# Minibinder variants against a Flavobacterium IPExxxVDY family protein

Target, an IPExxxVDY family protein from Flavobacterium: MCTLQILNRTNNGLLFFCQHSALYNLSFNNLTFNFDTTEFDRFRVYLNSIDSDYWEKEYENSIYEKKIPIPTLQNNFIILLNRYELEELKILVDFSHRARLLAPEEINYKMIYN

Starting binder, a 90-residue minibinder: NAAWPIGFQMSREEALEALRRLHARARRVEADPGLTAAELAALTSRLRRVGAWYKIFFQAQGSTPEAERLLDETKEIVERLERRLLRMLS

Predicted structure:
């Protein structure tokens, strides 16, 4: 049985670590990421570097309501967030709190689908 | 191992050439009066997404005056295309 560590949880997100696979599992709204340690560290650093004020001004005339882009490896696929979503995601990936191990019965479908 | 998730597979020179092509495509789309609303919507949405991607690339990898000019011009074209699309749908 894989031991999972809940690293953080927010209203719309869950971050946990599986020690067996050495993967970070990040769920946020309709997005799910599986990161190795290097990928996660790069993502966390990138999120903290985003200047939301700049992007909100840069795209103030855009037809899209959400102004803040997160790029993907595909140049034709961009994740868009608003300021509140970005701040929640930055909080979610910042787990200076102590990690907590989950017992298997604490993991449920609600965790996976949220 | 570059910044997330961009730059590690593409040089600045390659990105600048791709940006020149994107800008040229934006100009061709703007110059085409025969596009349907559906065609214009798809092309405009693609131009905005790809344009944002290159803006982030150059912010992360270091920009140049040419890259900034092309990004700004492409953004302005996309904004005009979006206004054109709204008029067609009204």
């Amino acid at each position: 049985m894989c031991t999972l560590q809940i690293l953080n949880r927010t209203n719309n997100g869950l971050l946990f670590f599986c020690q067996h696979s050495a993967l970070y599992n990040l769920s946020f709204n309709n997005l799910t990421f599986n990161f190795d340690t290097t990928e996660f560290d790069r993502f966390r650093v990138y999120l903290n570097s985003i200047d939301s004020d700049y992007w909100e001004k840069e795209y103030e005339n855009s037809i899209y309501e959400k102004k803040i882009p997160i790029p993907t490896l595909q140049n034709n696929f961009i994740i868009l967030l608003n300021r509140y979503e970005l701040e929640e995601l930055k909080i979610l990936v910042d787990f200076s709190h102590r990690a907590r191990l989950l017992a298997p019965e604490e993991i449920n479908y609600k965790m996976i689908y949220n | 191992n570059a910044a997330w998730p961009i730059g590690f597979q593409m040089s600045r020179e390659e990105a600048l050439e791709a940006l020149r092509r994107l800008h040229a495509r934006a100009r061709r789309v703007e110059a085409d009066p025969g596009l349907t609303a559906a065609e214009l919507a798809a092309l405009t949405s693609r131009l905005r997404r790809v344009g944002a991607w290159y803006k982030i690339f150059f912010q992360a990898q270091g920009s140049t005056p040419e890259a900034e000019r092309l990004l700004d011009e492409t953004k302005e074209i996309v904004e005009r295309l979006e206004r054109r699309l709204l008029r067609m749908l009204s």

The site on the target combined helical residues (including F43, Y46, Y54, W55, E58 and Y59), nonpolar strand residues (P69 to P71, I78 and L80) and two loops, N61 to Y64 and T72 to F77. The binder faced it with an N-terminal loop and helices 2 and 3. All structures and binding outcomes here were computed, and none was measured.

Each variant was compared with the parent sequence, meaning the best design up to that point. Mutations always refer to binder residues.

Variant 1. R49T, in helix 2, was predicted to boost binding. The arginine had only grazed target N75, N76 and I78, whereas threonine packed against N76, F77 and I78. A compact, uncharged side chain probably settled more easily beside this loop. T49 was carried forward.

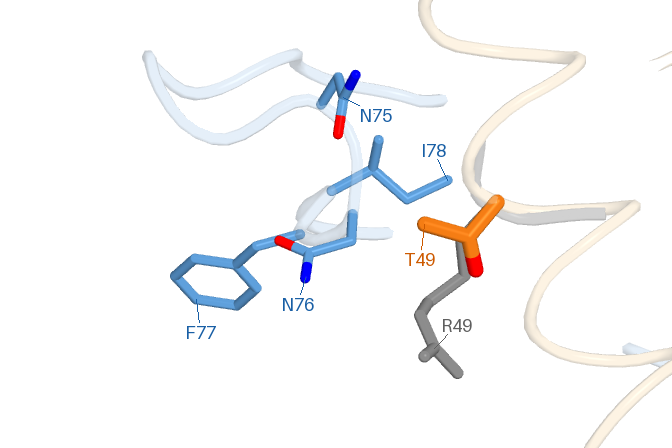
R49T beside target N75, N76, F77 and I78, with the old side chain in gray, the new one in orange and target residues in blue. The close-ups each come from a single predicted structure, whose polar contacts are dashed; only those that persist from model to model count as bonds in the text.

Variant 2. T49F left predicted binding about the same. Phenylalanine kept the contact with target I78 but exchanged N76 and F77 for Y64. The position seemed to accept either of two packing arrangements, and the parent sequence kept threonine.

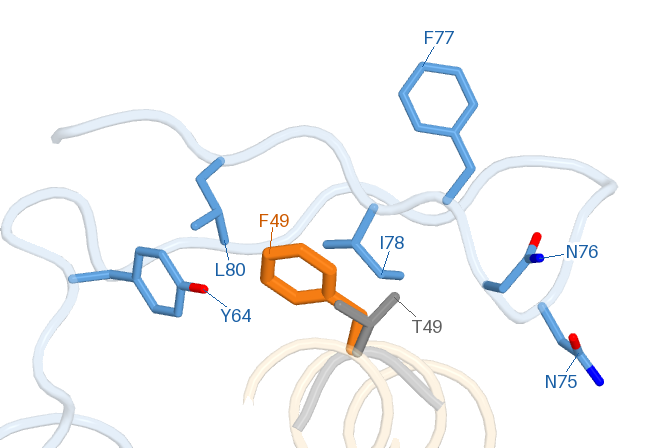
T49F among target Y64, N76, F77 and I78.

Variant 3. A2W, in the N-terminal loop, made little difference to predicted binding and was not kept. Alanine had lain at the fringe of target V45 and Y46, while tryptophan rested against R42. Aromatic rings can pair well with arginine, but this contact brought no evident benefit.

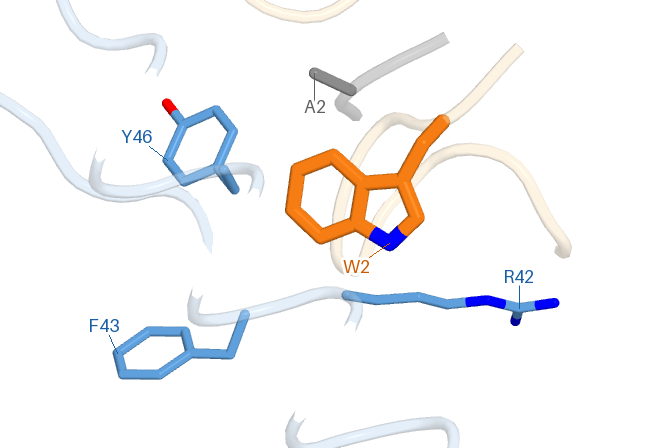
A2W near target R42, F43 and Y46, with the old binder laid onto the new pose.

Variant 4. A52G, in helix 2, was predicted to diminish binding sharply and was dropped. Alanine had made only light contact with target Y59 and I78, yet the variant could not be placed reliably on the target. Glycine lacks a methyl group and favors helices less, so it may have loosened both the local fit and the helix.

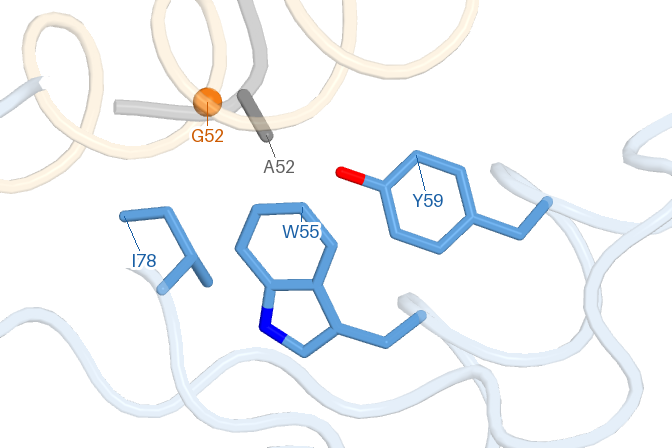
A52G beside target W55, Y59 and I78.

Variant 5. Together, A2G in the loop and E82Q and L86K in helix 3 were predicted to diminish binding greatly. In the parent sequence, A2 had skimmed target V45 and Y46, and both E82 and L86 had packed against target I63. The variant had no dependable bound arrangement, so its contacts could not identify a responsible mutation. None was kept.

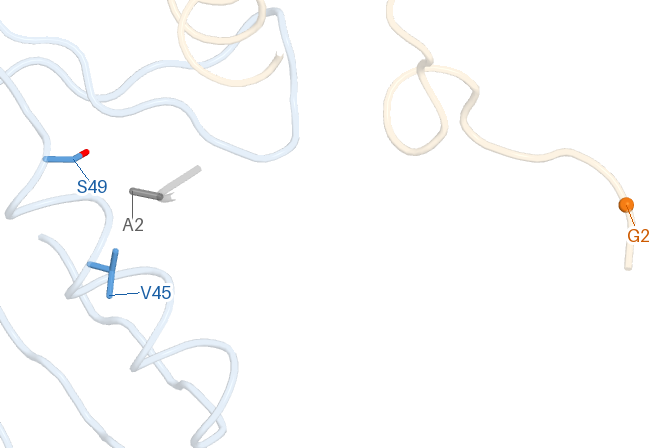
A2G near target V45 and S49, with the variant laid onto the parent's pose.

Variant 6. With P5W in the loop, predicted binding held level. Proline had touched target L73; tryptophan reached F33, F35, F43, I70 and P71 and hydrogen-bonded to the P71 backbone. Binder I6 gained target L73, while binder W4 lost target F35. The contacts did not explain why so much new packing failed to help, and P5 stayed.

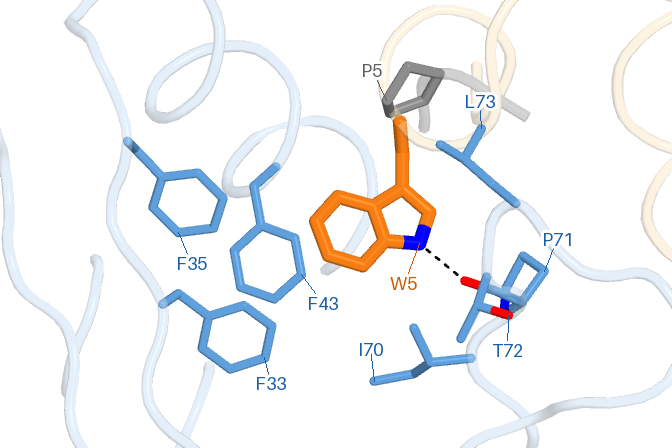
P5W among target F33, F35, F43, I70, P71 and L73.

Variant 7. Q59I, in helix 2, was predicted neither to boost nor to diminish binding and was set aside. Glutamine had brushed target Y54 and W55, and isoleucine brushed only W55. In the binder's loop, W4 lost target F35, F43 and Y46 while A3, P5 and I6 gained contacts, changes that may have offset each other.

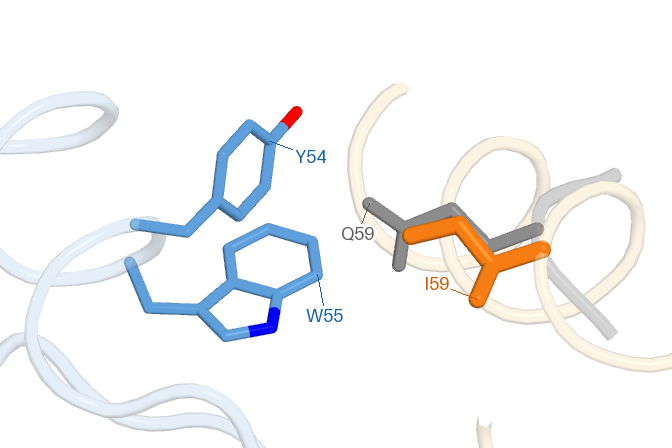
Q59I next to target Y54 and W55.

Variant 8. The helix 3 combination K75Y, E79T and E82K was predicted to diminish binding severely and was discarded. K75 had formed a salt bridge with target E58, E79 had lain near target E58 and N61, and E82 had packed against target I63. No trustworthy complex emerged for the variant. Losing the salt bridge or reversing the charge at 82 could have contributed, but neither was tested alone.

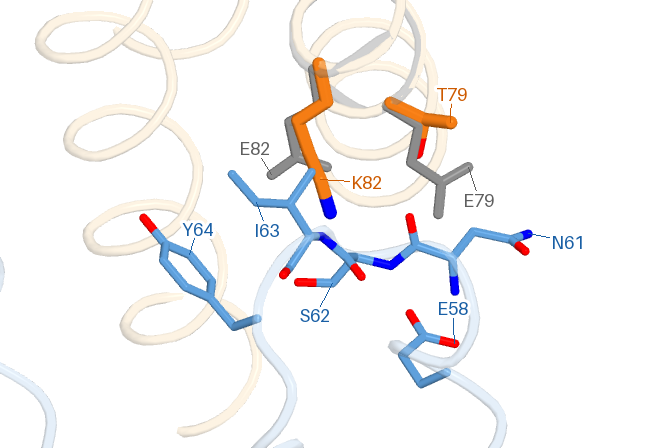
E82K and E79T near target E58, N61 and I63, with the variant laid onto the parent's pose.

Variant 9. Shortening a helix 2 side chain with I56V was predicted to boost binding. Valine gave up target Y46 but retained W55, P69 and P71. Meanwhile, binder K55 gained packing and a salt bridge with target E58, and binder Q59 packed against target W55. The benefit may have come from a small reseating of the helix. V56 entered the parent sequence.

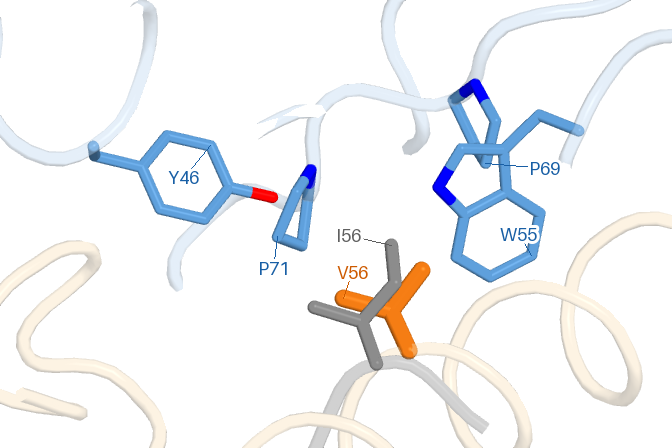
I56V among target Y46, W55, P69 and P71.

Variant 10. R48F, in helix 2, was predicted to boost binding and was adopted. Arginine had lain against target S62 and Y64, whereas phenylalanine packed with Y59 and Y64. An aromatic ring plausibly suited these tyrosines better than a flexible, charged chain, even though binder K55 lost its packing against target E58.

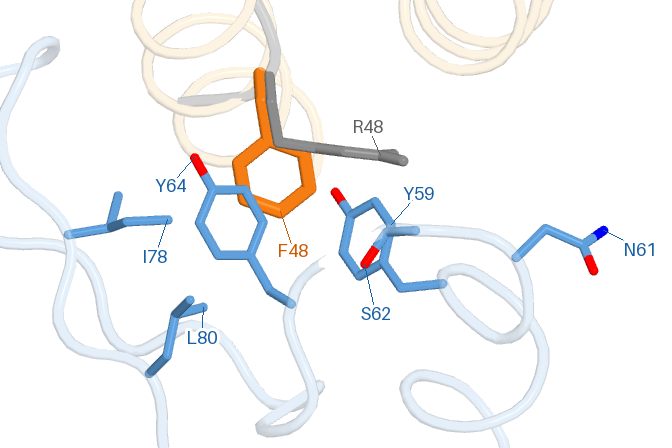
R48F beside target Y59, S62 and Y64.

Variant 11. The helix 3 charge reversal D72R had no clear effect on predicted binding. Aspartate had sat close to the likewise negative target E58, and arginine removed that pairing without finding a stable partner. Binder W4 traded target I70 for F35, and binder F8 lost target P71. Any repulsion was perhaps minor, and D72 remained.

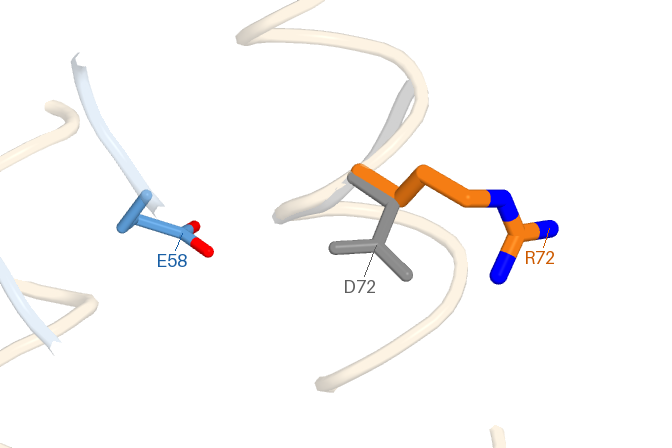
D72R near target E58.

Variant 12. W53K, in helix 2, was predicted to diminish binding and was not retained. Tryptophan had packed against target P71, Q74, N75 and I78 and hydrogen-bonded to the backbone of T72 and Q74. Lysine preserved those bonds but packed only against N75, and binder F8 also lost target P71. The broad ring surface therefore appeared to matter beyond the hydrogen bonds.

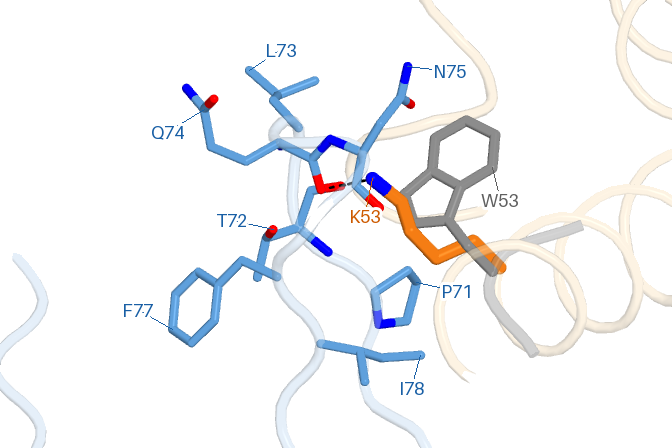
W53K among target P71, T72, Q74, N75 and I78.

Variant 13. Combining A2D and F8I in the loop with V56M in helix 2 was predicted to boost binding. Position 2 stayed marginal to target R42, position 8 moved from target P71 to L73, and methionine added target I70 to valine's contacts. Binder P5 and I6 gained packing as W4 lost some. Flexible methionine may have fitted the strand more closely, but no mutation could be credited individually. All three were carried forward.

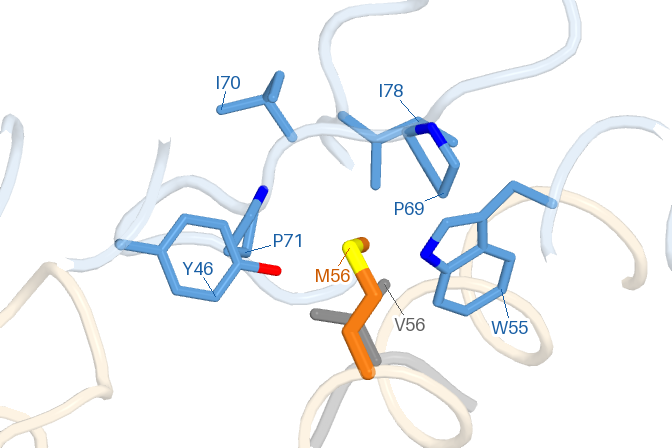
V56M against target W55, P69, I70 and P71.

Variant 14. F48V was predicted to diminish binding by a wide margin, so F48 stayed. Valine still reached target Y64 but not Y59. Binder A52 also lost target Y59, and binder E82 lost its hydrogen bond to the backbone of target I63. The short, branched side chain probably could not span the tyrosines and so disturbed neighboring contacts.

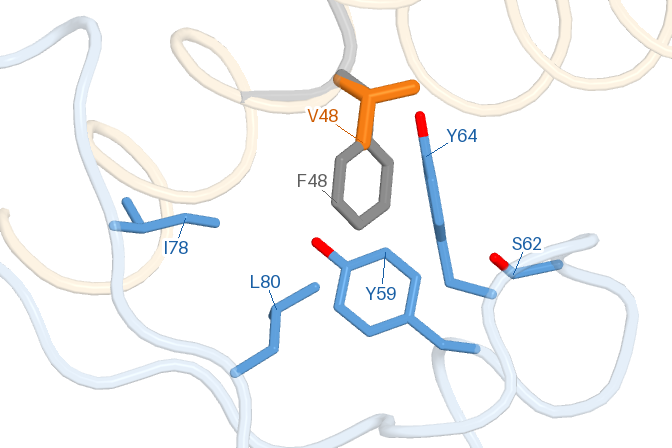
F48V beside target Y59, Y64 and I78.

Variant 15. In the loop, W4Q was predicted to diminish binding. Tryptophan had covered target Y46 and P71, while glutamine made only glancing contact with R42. A smaller, polar side chain was likely a poor match for those ring surfaces. The parent sequence kept W4.

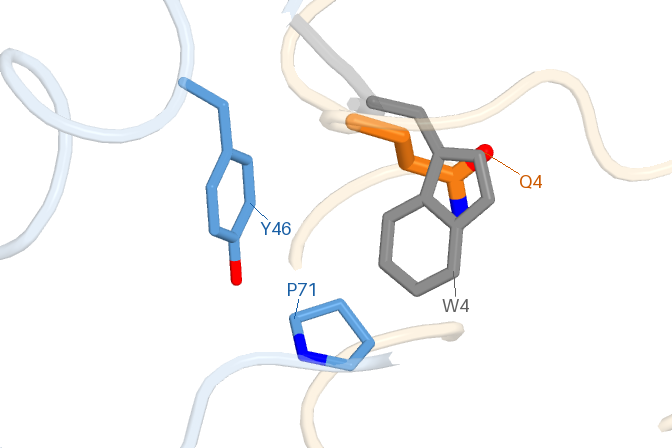
W4Q near target Y46 and P71.

Variant 16. Predicted binding was essentially unchanged by the loop mutation I8L, which was not adopted. Isoleucine had packed against target L73, whereas leucine held no persistent contact. That suggested this particular contact contributed little.

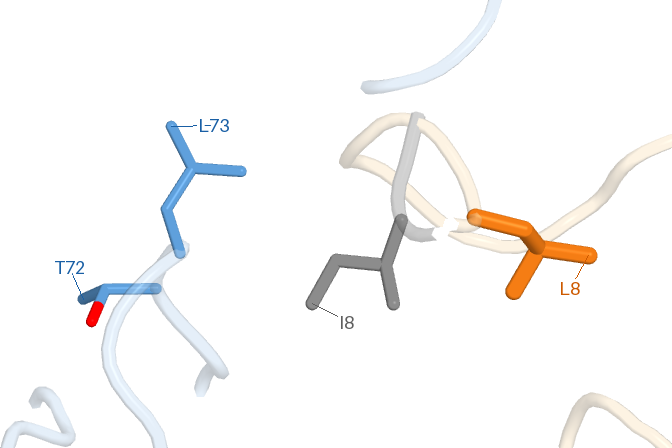
I8L near target T72 and L73.

Variant 17. L86D, in helix 3, came out about even with the parent sequence in predicted binding. Leucine had scarcely reached target I63, and aspartate made no lasting contact. Binder E82 also lost its hydrogen bond to the I63 backbone, apparently at little cost. L86 was retained.

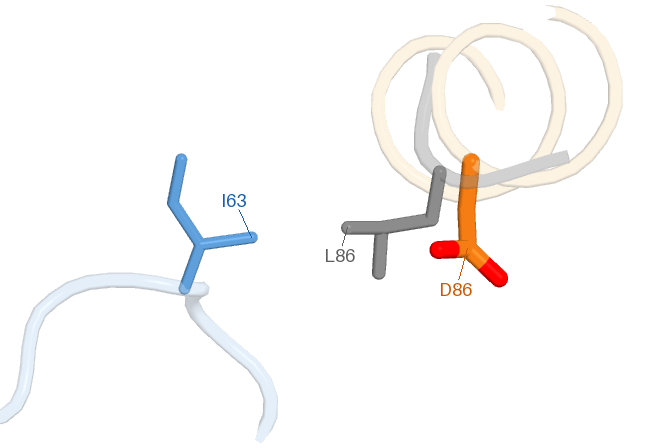
L86D near target I63.

Variant 18. I6F, F48Y and K75R, spread across the loop and helices 2 and 3, jointly left predicted binding much as it was. F6 added target P71 to T72 and L73, and Y48 added target I78 to Y59 and Y64. R75 kept the salt bridge with target E58 and gained Y59, but lost the hydrogen bond to the E58 backbone. Binder K55 and Q59 also gained contacts. These conservative mutations may have been individually neutral or may have canceled out, and none was kept.

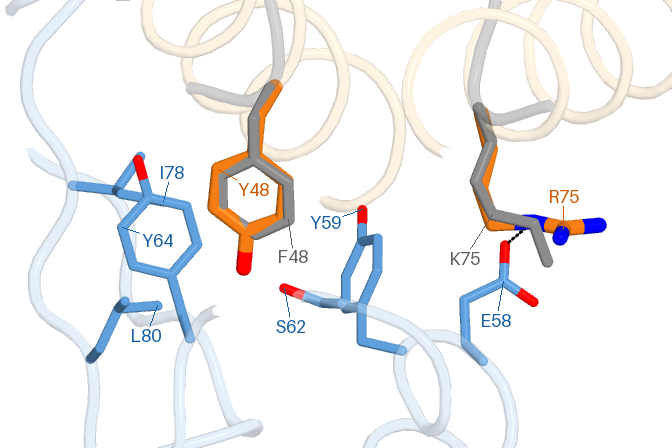
F48Y and K75R among target E58, Y59, Y64 and I78.

The best design overall was variant 13, which differed from the start by A2D, F8I, R48F, R49T and I56M. Together these mutations were predicted to boost binding greatly, and the interface was modelled with confidence.

Final binder: NDAWPIGIQMSREEALEALRRLHARARRVEADPGLTAAELAALTSRLFTVGAWYKMFFQAQGSTPEAERLLDETKEIVERLERRLLRMLS

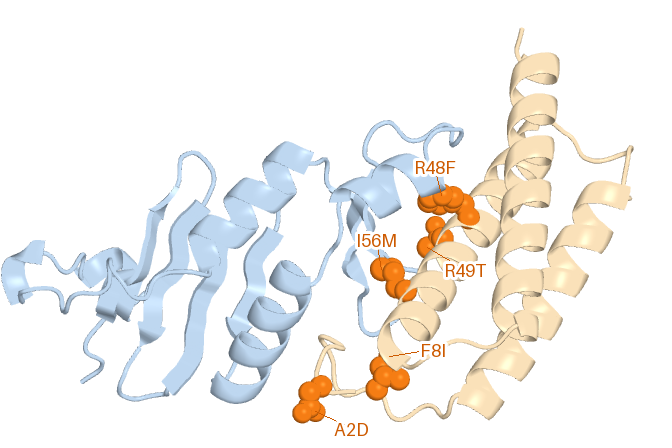
The final complex, with the target in pale blue, the binder in pale orange and the side chains that differ from the start as orange spheres.

The predictions favored an interface carried by binder helix 2, with aromatic side chains at 48 and 53. F48 spanned target Y59 and Y64, and tyrosine was tolerated there in a combination. W53 covered target P71, Q74, N75 and I78 while hydrogen-bonding to the target's loop backbone. Around them, the predictions preferred uncharged threonine or phenylalanine at 49 and alanine over glycine at 52. At 56, facing target W55, P69 and P71, valine outperformed isoleucine, and methionine belonged to the best combination.

Outside that helix, the predictions favored tryptophan at binder position 4, against target Y46 and P71. They gave more tentative support to a positive residue at 75, opposite target E58, and to glutamate at 82, beside target I63, since those positions changed only in groups. Extra bulk at 2 or 5 and the single mutations at 8, 59, 72 and 86 brought no predicted gain. The changes to avoid, as modelled, were shrinking 48 to valine, putting glycine at 52, replacing W4 or W53 with a polar side chain, and altering several helix 3 charges at once.